Researcher: The site is a strand edge and neighbouring helices on a type II toxin-antitoxin system RelE/ParE family toxin from Flavobacteriaceae. How does a nanobody satisfy exposed backbone, greasy side chains and scattered charges all at once?

The target sequence is: MGFKVLMLREAVVELHVAECYFASKNLSREFLNDFARQLQFLKTTPYSFQVRYRGIRTLNFEQFNYSIHYKVDEEEVVIYRILNQRQNF

The starting nanobody is: EVQLLESGGGLVQAGDSLRLSCAASGRTSSILIMGWFRQAPGKEREFVAAISWSSGSTYYADSVKGRFTISRDNAKNTVYLQMNSLKPEDTAIYYCAASDIEFAGGDEFSFLYDYWGQGTQVTVSS

Predicted starting complex, target first:
Amino acid sequence: MGFKVLMLREAVVELHVAECYFASKNLSREFLNDFARQLQFLKTTPYSFQVRYRGIRTLNFEQFNYSIHYKVDEEEVVIYRILNQRQNF
Amino acid sequence: EVQLLESGGGLVQAGDSLRLSCAASGRTSSILIMGWFRQAPGKEREFVAAISWSSGSTYYADSVKGRFTISRDNAKNTVYLQMNSLKPEDTAIYYCAASDIEFAGGDEFSFLYDYWGQGTQVTVSS
Repeated sequence: MGFKVLMLREAVVELHVAECYFASKNLSREFLNDFARQLQFLKTTPYSFQVRYRGIRTLNFEQFNYSIHYKVDEEEVVIYRILNQRQNF
Repeated sequence: EVQLLESGGGLVQAGDSLRLSCAASGRTSSILIMGWFRQAPGKEREFVAAISWSSGSTYYADSVKGRFTISRDNAKNTVYLQMNSLKPEDTAIYYCAASDIEFAGGDEFSFLYDYWGQGTQVTVSS
């Protein structure tokens, strides 16, 4: 059936801050579309992405330098962070 | 894939009550949160209330707490907004919104909702 996705508050705020930044550049729609594409993978195949640290997996945006940091617990995906990739080198 | 239809708006006097409805159709099994936003002329869209389908938890903007109540009818895939003690500043177009993900806080951010109704006008005269 798919995975239920829950965004934690810190991730929601981080996505909002990023969206606002890209809105000032007329790119917020493209940014949020990229997020929506990644979210679709989390709903369907969340185990396909590498575990990086403490059971946390990361999934990169396709066209923006951002990553979704998440865990999978049974049939639930919990998104902990949405971070600029320069922080993850 | 999800369609939202608001109803129940109208013209009322300050102090009156009004009940808005939002019926969901289509792939309604994917909906995890439904809520209401409003937009007054010349202002940005603002959050009013939301309800989680999984938990039944409700969330309200400070400006409407104690006056508005959000509720749901599971059998009809419908949410309601009971608006009591209406004020002229409640005048706005009220939009129903839905999301297929859940938030631990942040229900007030409109960009997180993927499905939107067309809106229903509420006008409160003094």

Modeller: It starts by relying on CDR3. Numbering each chain sequentially, binder Glu102 and Ala104 hydrogen-bond to the target's backbone, Ile101, Phe109 and Phe111 make nonpolar contacts, and Asp100 pairs with target Lys43. Every structure and every change in binding here is computed, and none is measured.

Researcher: What does the binder's phenylalanine 111 to tyrosine do?

Modeller: This candidate is expected to be a stronger binder, and becomes the parent sequence. Phenylalanine lies against target Leu15, His16 and Leu32. Tyrosine keeps both leucines, reaches Glu19 and hydrogen-bonds to His16. A ring with a polar tip seems to suit this boundary between greasy and polar surface.

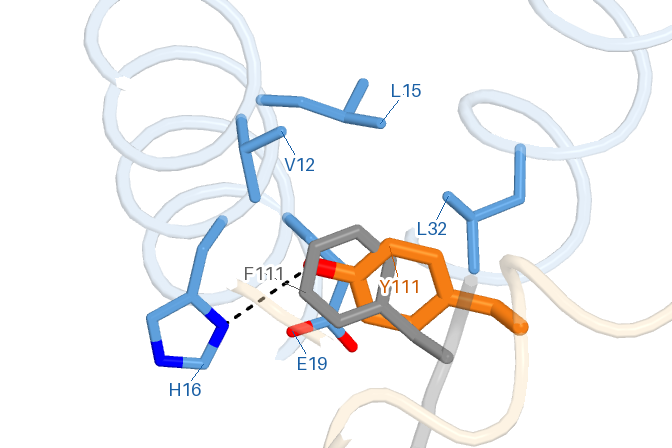
Phenylalanine 111 to tyrosine, with the old side chain gray, the new one orange, and target Val12, Leu15, His16, Glu19 and Leu32 blue. Each close-up shows one of several predicted models, with close polar atoms joined by dashes; the description keeps to bonds found in a majority of the models.

Researcher: And phenylalanine 103 to leucine with glycine 105 to serine?

Modeller: The calculation strongly disfavors the pair. Phe103 grazes target Leu6, Met7 and Val12, whereas leucine settles against Met7 alone. Serine firms up glycine's faint contact with target Arg9. Losing the ring or glycine's backbone freedom could matter, but the contacts do not explain so large a drop.

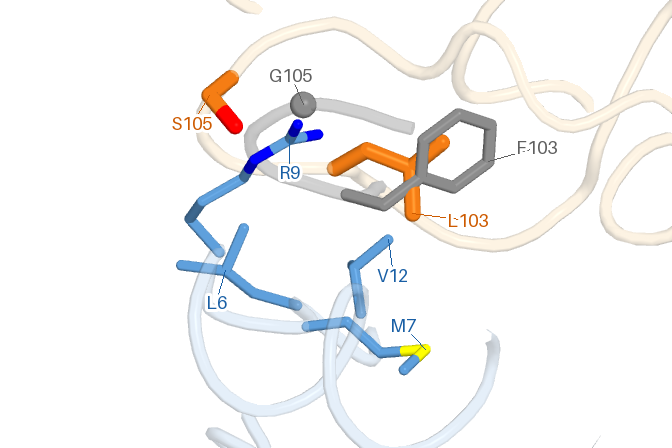
Phenylalanine 103 to leucine and glycine 105 to serine, near target Leu6, Met7, Arg9 and Val12.

Researcher: How about alanine 104 to arginine with phenylalanine 109 to tyrosine?

Modeller: These are favored, and both join the parent sequence. Arginine keeps alanine's backbone hydrogen bond to target Met7 and its contacts with Leu8 and Arg9, while adding Leu6. Tyr109 covers target Val12 and His16 as phenylalanine does. Arginine's long hydrocarbon stem may help, though neither replacement can be credited alone.

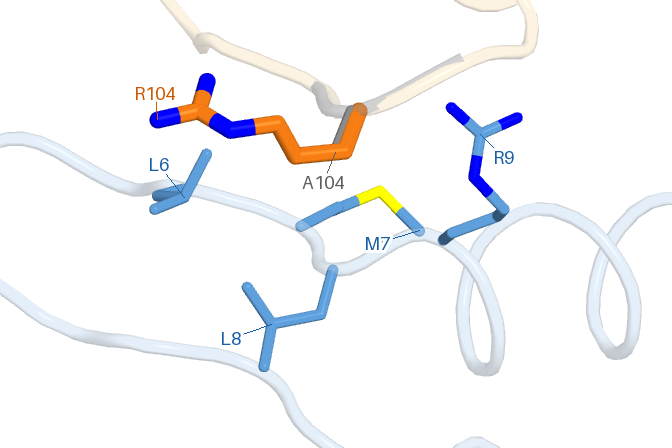
Alanine 104 to arginine, beside target Leu6, Met7, Leu8 and Arg9.

Researcher: Take glycine 106 to lysine, tyrosine 109 to phenylalanine and tyrosine 111 to leucine.

Modeller: A much weaker binder is expected, with no reliable placement on the target. The candidate gives up Tyr111's ring and its hydrogen bond to target His16, drops Tyr109's hydroxyl, and puts a long charged chain where glycine skims target Val12. Any of these could contribute.

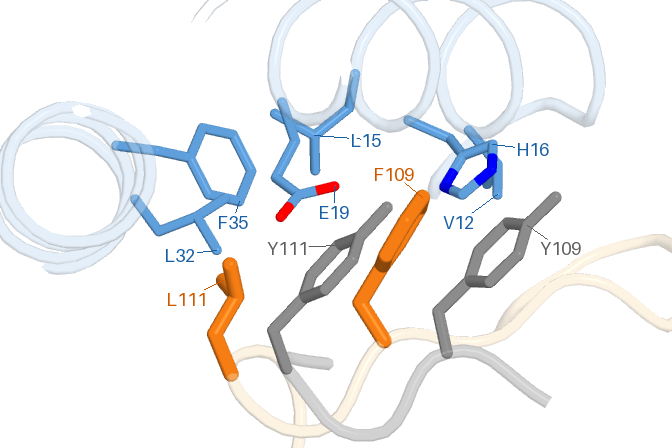
Tyrosine 111 to leucine and tyrosine 109 to phenylalanine, with target Val12, Leu15, His16, Glu19, Leu32 and Phe35.

Researcher: What about tyrosine 111 to tryptophan?

Modeller: It is heavily disfavored by the calculation. Tryptophan still meets target Leu15, His16 and Leu32, but the His16 hydrogen bond and Glu19 contact disappear. Binder Leu32 gains contact with target Lys4, evidently without compensating. I infer that a well-placed hydroxyl is worth more here than a larger ring.

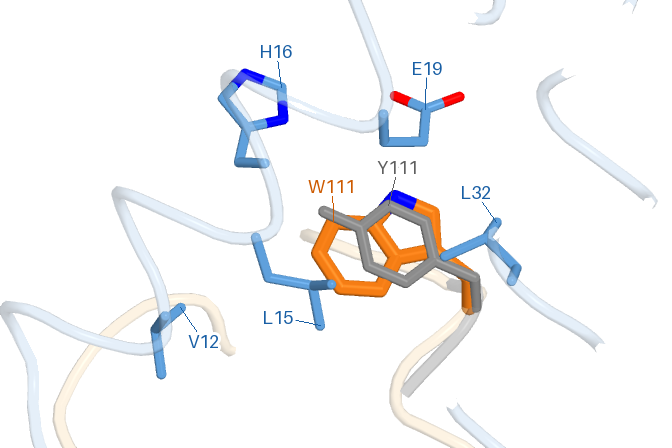
Tyrosine 111 to tryptophan, among target Val12, Leu15, His16, Glu19 and Leu32.

Researcher: Suppose we combine phenylalanine 103 to leucine and arginine 104 to leucine.

Modeller: That is expected to bind far more weakly. Leu104 makes backbone hydrogen bonds to target Met7 and Arg9 and touches Leu8, but loses Leu6, while Leu103 only brushes Met7. Reduced coverage of the strand is a plausible cause, though the two replacements cannot be separated.

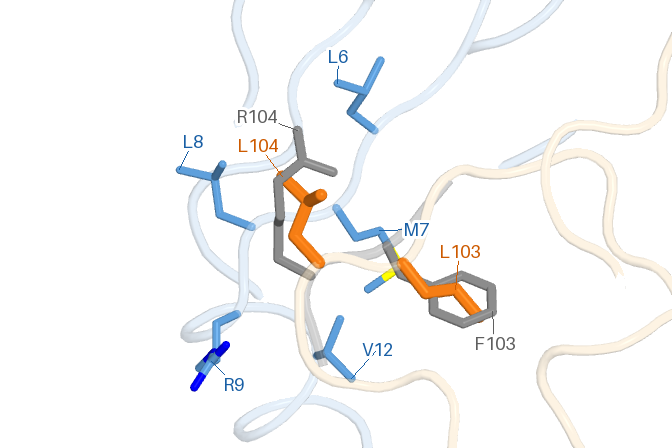
Arginine 104 to leucine and phenylalanine 103 to leucine, along target Leu6, Met7, Leu8, Arg9 and Val12.

Researcher: How do aspartate 100 to glutamate, phenylalanine 103 to tyrosine and glycine 105 to leucine fare?

Modeller: They are sharply disfavored, and the predicted arrangement is too uncertain to read. In the parent sequence, Asp100 forms a salt bridge with target Lys43, and the other two sit lightly against the target near Val12. Every replacement adds size, so crowding is possible, but unproven.

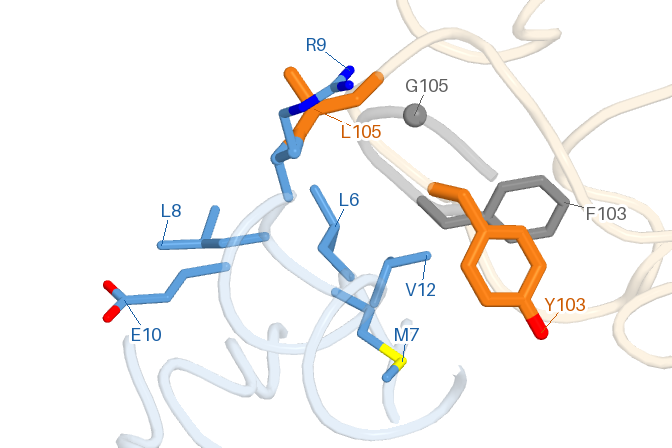
Phenylalanine 103 to tyrosine and glycine 105 to leucine, with target Leu6, Met7, Leu8, Arg9, Glu10 and Val12.

Researcher: And aspartate 114 to asparagine?

Modeller: The calculation is essentially indifferent, so the parent sequence stays. Both side chains make only glancing contact with target Lys43. This peripheral charge appears to contribute little, despite the lysine nearby.

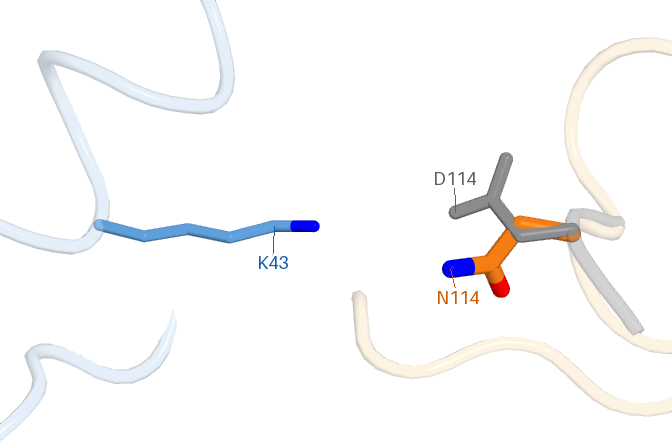
Aspartate 114 to asparagine, near target Lys43.

Researcher: What happens with tyrosine 109 to threonine?

Modeller: The candidate is expected to be a much weaker binder. Tyrosine spans target Val12 and His16, while threonine scarcely reaches Val12. Binder Arg104 also loses target Leu6, Leu8 and its backbone bond to Met7, and sits near the like-charged Arg9. New contacts from binder Glu108 and Tyr111 do not make up for this. The ring probably both covers the helix and helps hold the loop in position.

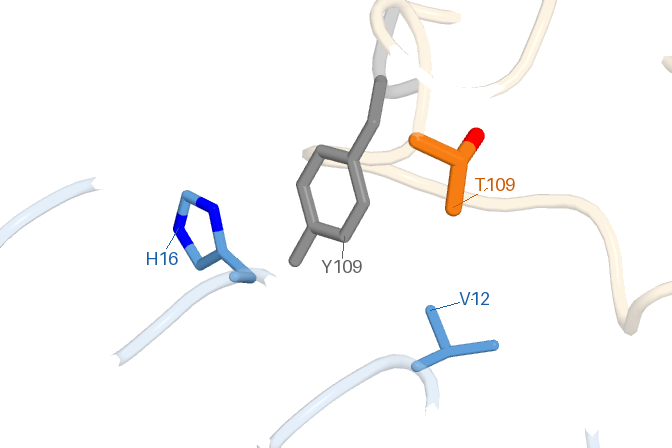
Tyrosine 109 to threonine, beside target Val12 and His16.

Researcher: Consider phenylalanine 103 to leucine, arginine 104 to alanine and tyrosine 111 to phenylalanine.

Modeller: This set is strongly disfavored and yields no dependable binding geometry. It removes the arginine that reaches target Leu6 and the hydroxyl that suits His16. Leu103 has now appeared in several disfavored candidates, but always in company, so its own effect is unresolved.

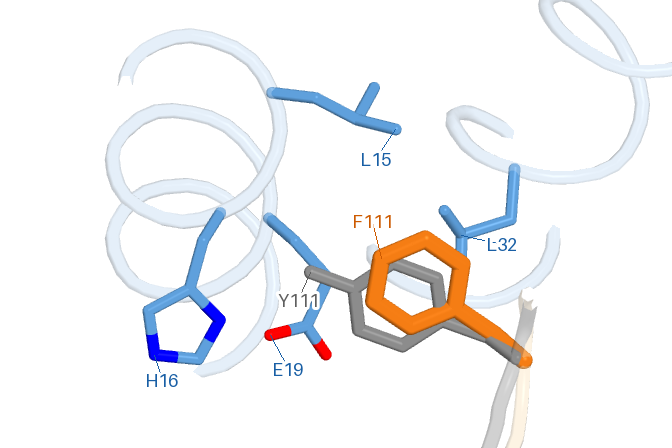
Tyrosine 111 to phenylalanine, laid onto the parent sequence's pose, with target Leu15, His16, Glu19 and Leu32.

Researcher: What of the binder's leucine 32 to serine, in CDR1, with leucine 112 to proline?

Modeller: Far weaker binding is expected, and the model cannot place the nanobody with confidence. Both leucines touch the target only lightly, binder Leu32 at Val5 and Leu112 at Met7, Val12 and Leu15. They may support the loop's shape, and proline also restricts the backbone and removes its amide hydrogen.

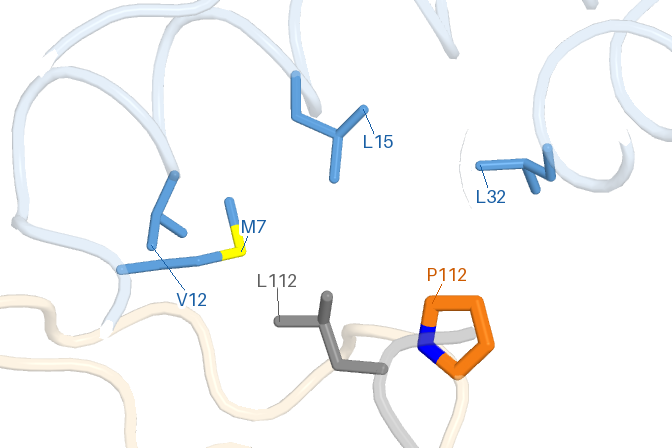
Leucine 112 to proline, laid onto the parent sequence's pose, with target Met7, Val12, Leu15 and Leu32.

Researcher: And isoleucine 101 to phenylalanine, glycine 105 to tyrosine and tyrosine 111 to leucine?

Modeller: The calculation disfavors them by a wide margin, again without a trustworthy complex. Ile101 normally nestles against target Val5, Met7 and Leu39. A rigid ring might fit poorly there, but the candidate also adds bulk at binder position 105 and loses Tyr111's hydrogen bond, so the cause is open.

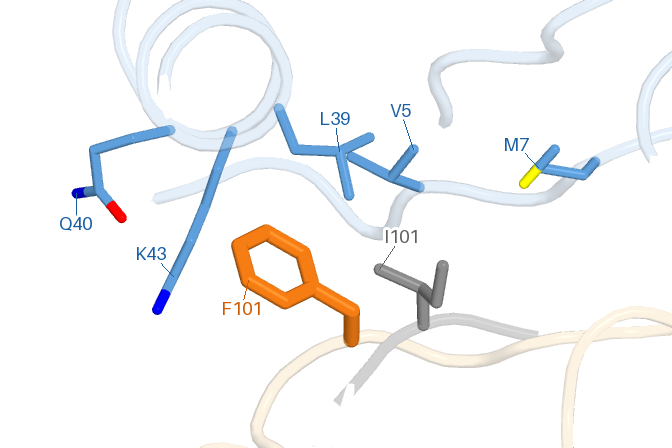
Isoleucine 101 to phenylalanine, among target Val5, Met7, Leu39, Gln40 and Lys43.

Researcher: How about the binder's leucine 32 to serine, tyrosine 111 to phenylalanine and aspartate 114 to threonine?

Modeller: A considerably weaker binder is expected. Phe111 rests on target Leu15, His16 and Leu32 without the hydrogen bond or the Glu19 contact. Ser32 and Thr114 lose their faint contacts with target Val5 and Lys43. The earlier direct comparison favors tyrosine over phenylalanine, so the missing hydroxyl probably explains part of this.

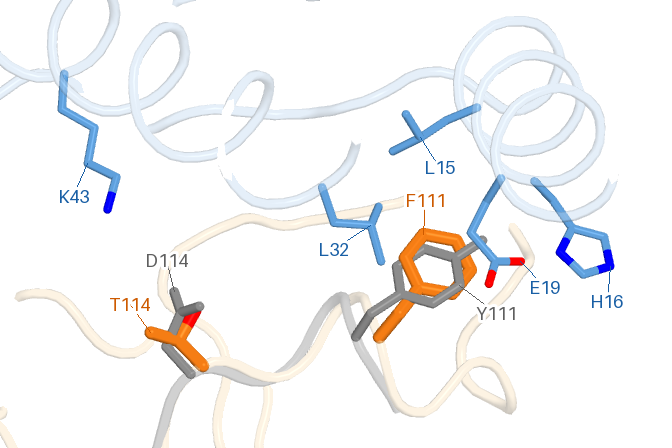
Tyrosine 111 to phenylalanine and aspartate 114 to threonine, with target Leu15, His16, Glu19, Leu32 and Lys43.

Researcher: Take aspartate 100 to asparagine, tyrosine 109 to phenylalanine and tyrosine 111 to methionine.

Modeller: Together they are heavily disfavored. The salt bridge to target Lys43 becomes a neutral hydrogen bond. Phe109 retains target Val12 and His16, while Met111 keeps the leucines but loses Glu19 and the His16 hydrogen bond. Binder Glu108 gains a salt bridge to target Arg9, yet the polar interactions surrendered seem to matter more.

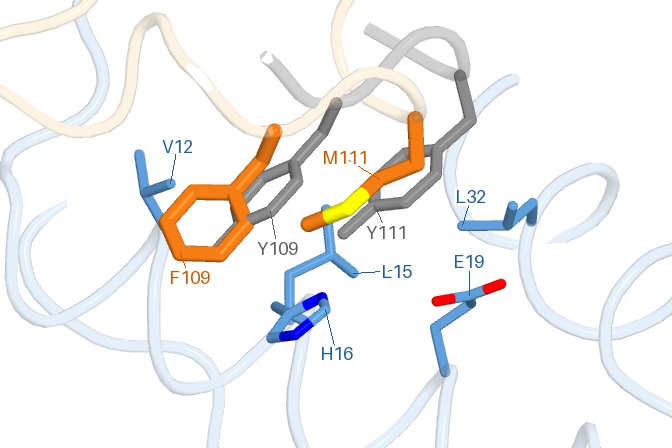
Tyrosine 111 to methionine and tyrosine 109 to phenylalanine, against target Val12, Leu15, His16, Glu19 and Leu32.

Researcher: What does tryptophan 53 to leucine do in CDR2?

Modeller: Predicted binding is about unchanged, and the replacement is not carried forward. Neither side chain has a persistent contact with the target, which probably explains why shrinking the residue matters so little.

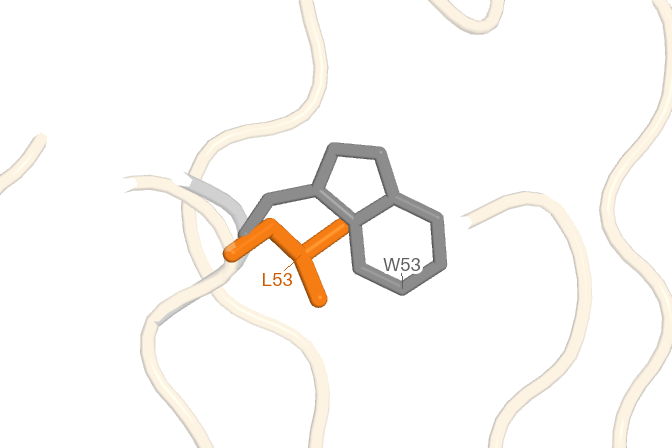
Tryptophan 53 to leucine, with no target residue close enough to be drawn.

Researcher: And glutamate 102 to valine, arginine 104 to valine and tyrosine 109 to valine?

Modeller: This candidate is expected to be a far weaker binder. Val102 preserves the backbone hydrogen bonds to target Val5 and Met7, and Val104 keeps its bond to Met7. However, Val104 misses target Leu6, and Val109 loses Val12 and hardly reaches His16. As with threonine, a short side chain at 109 may leave the helix uncovered, and backbone pairing alone appears insufficient.

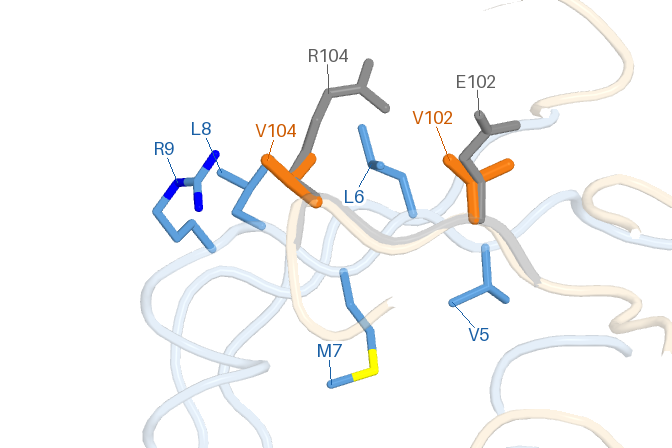
Arginine 104 to valine and glutamate 102 to valine, along target Val5, Leu6, Met7, Leu8 and Arg9.

Researcher: What about serine 52 to asparagine, serine 54 to arginine and serine 55 to aspartate?

Modeller: The calculation favors this candidate, which becomes the parent sequence. None of these CDR2 serines holds a steady contact with the target, nor do Asn52 and Asp55, but Arg54 forms a salt bridge with target Glu76. That is the likeliest source of the gain, although it is not isolated. Binder Glu102 also now lies near Glu76, a repulsion that the arginine may soften.

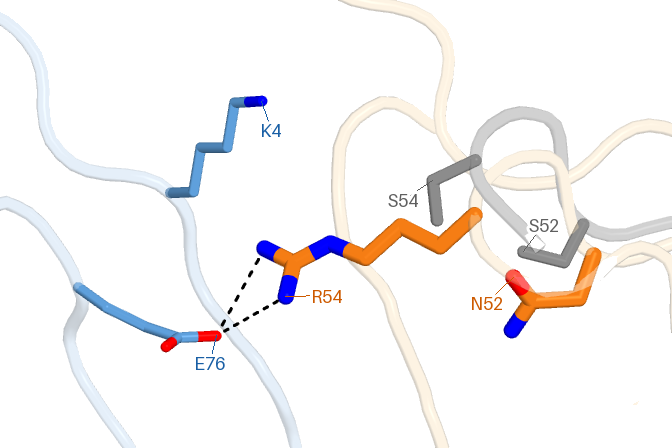
Serine 54 to arginine and serine 52 to asparagine, near target Lys4 and Glu76.

Researcher: Which design is best overall?

Modeller: That one, carrying Asn52, Arg54, Asp55, Arg104, Tyr109 and Tyr111. It is expected to be a much stronger binder than the starting nanobody, and its interface is predicted with confidence.

Its sequence is: EVQLLESGGGLVQAGDSLRLSCAASGRTSSILIMGWFRQAPGKEREFVAAINWRDGSTYYADSVKGRFTISRDNAKNTVYLQMNSLKPEDTAIYYCAASDIEFRGGDEYSYLYDYWGQGTQVTVSS

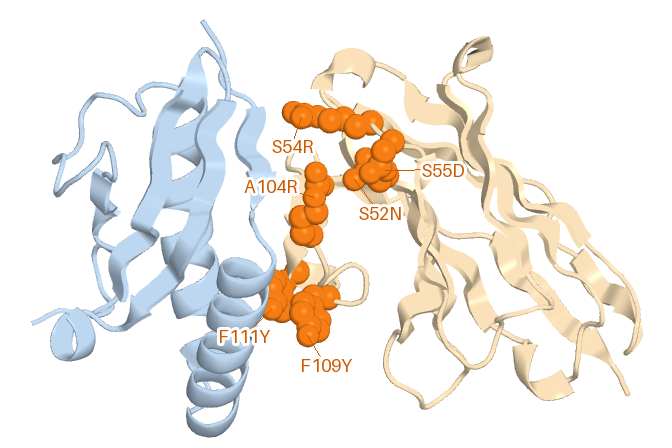
The whole final complex, with the target pale blue, the binder pale orange, and side chains that differ from the start as orange spheres.

Researcher: So what does this target want from a binder?

Modeller: The predictions favor a CDR3 that pairs its backbone with target Val5 and Met7 through positions 102 and 104, then covers the neighbouring helix with aromatic rings. The clearest preferences are tyrosine at binder 111, touching target Leu15 and Leu32 while hydrogen-bonding to His16, and a ring at 109 over target Val12 and His16.

With less direct evidence, they favor keeping Ile101 against target Val5, Met7 and Leu39, a long arginine at 104 reaching target Leu6, and complementary charges at the edges: Asp100 for target Lys43 and Arg54 for target Glu76. Binder positions 53 and 114 tolerate leucine and asparagine respectively.

They argue against tryptophan at binder 111 and short side chains at 109. Enlarging Gly105 or Gly106, or replacing the binder's Phe103, Leu32 or Leu112, also calls for caution, although those replacements are disfavored only as parts of combinations.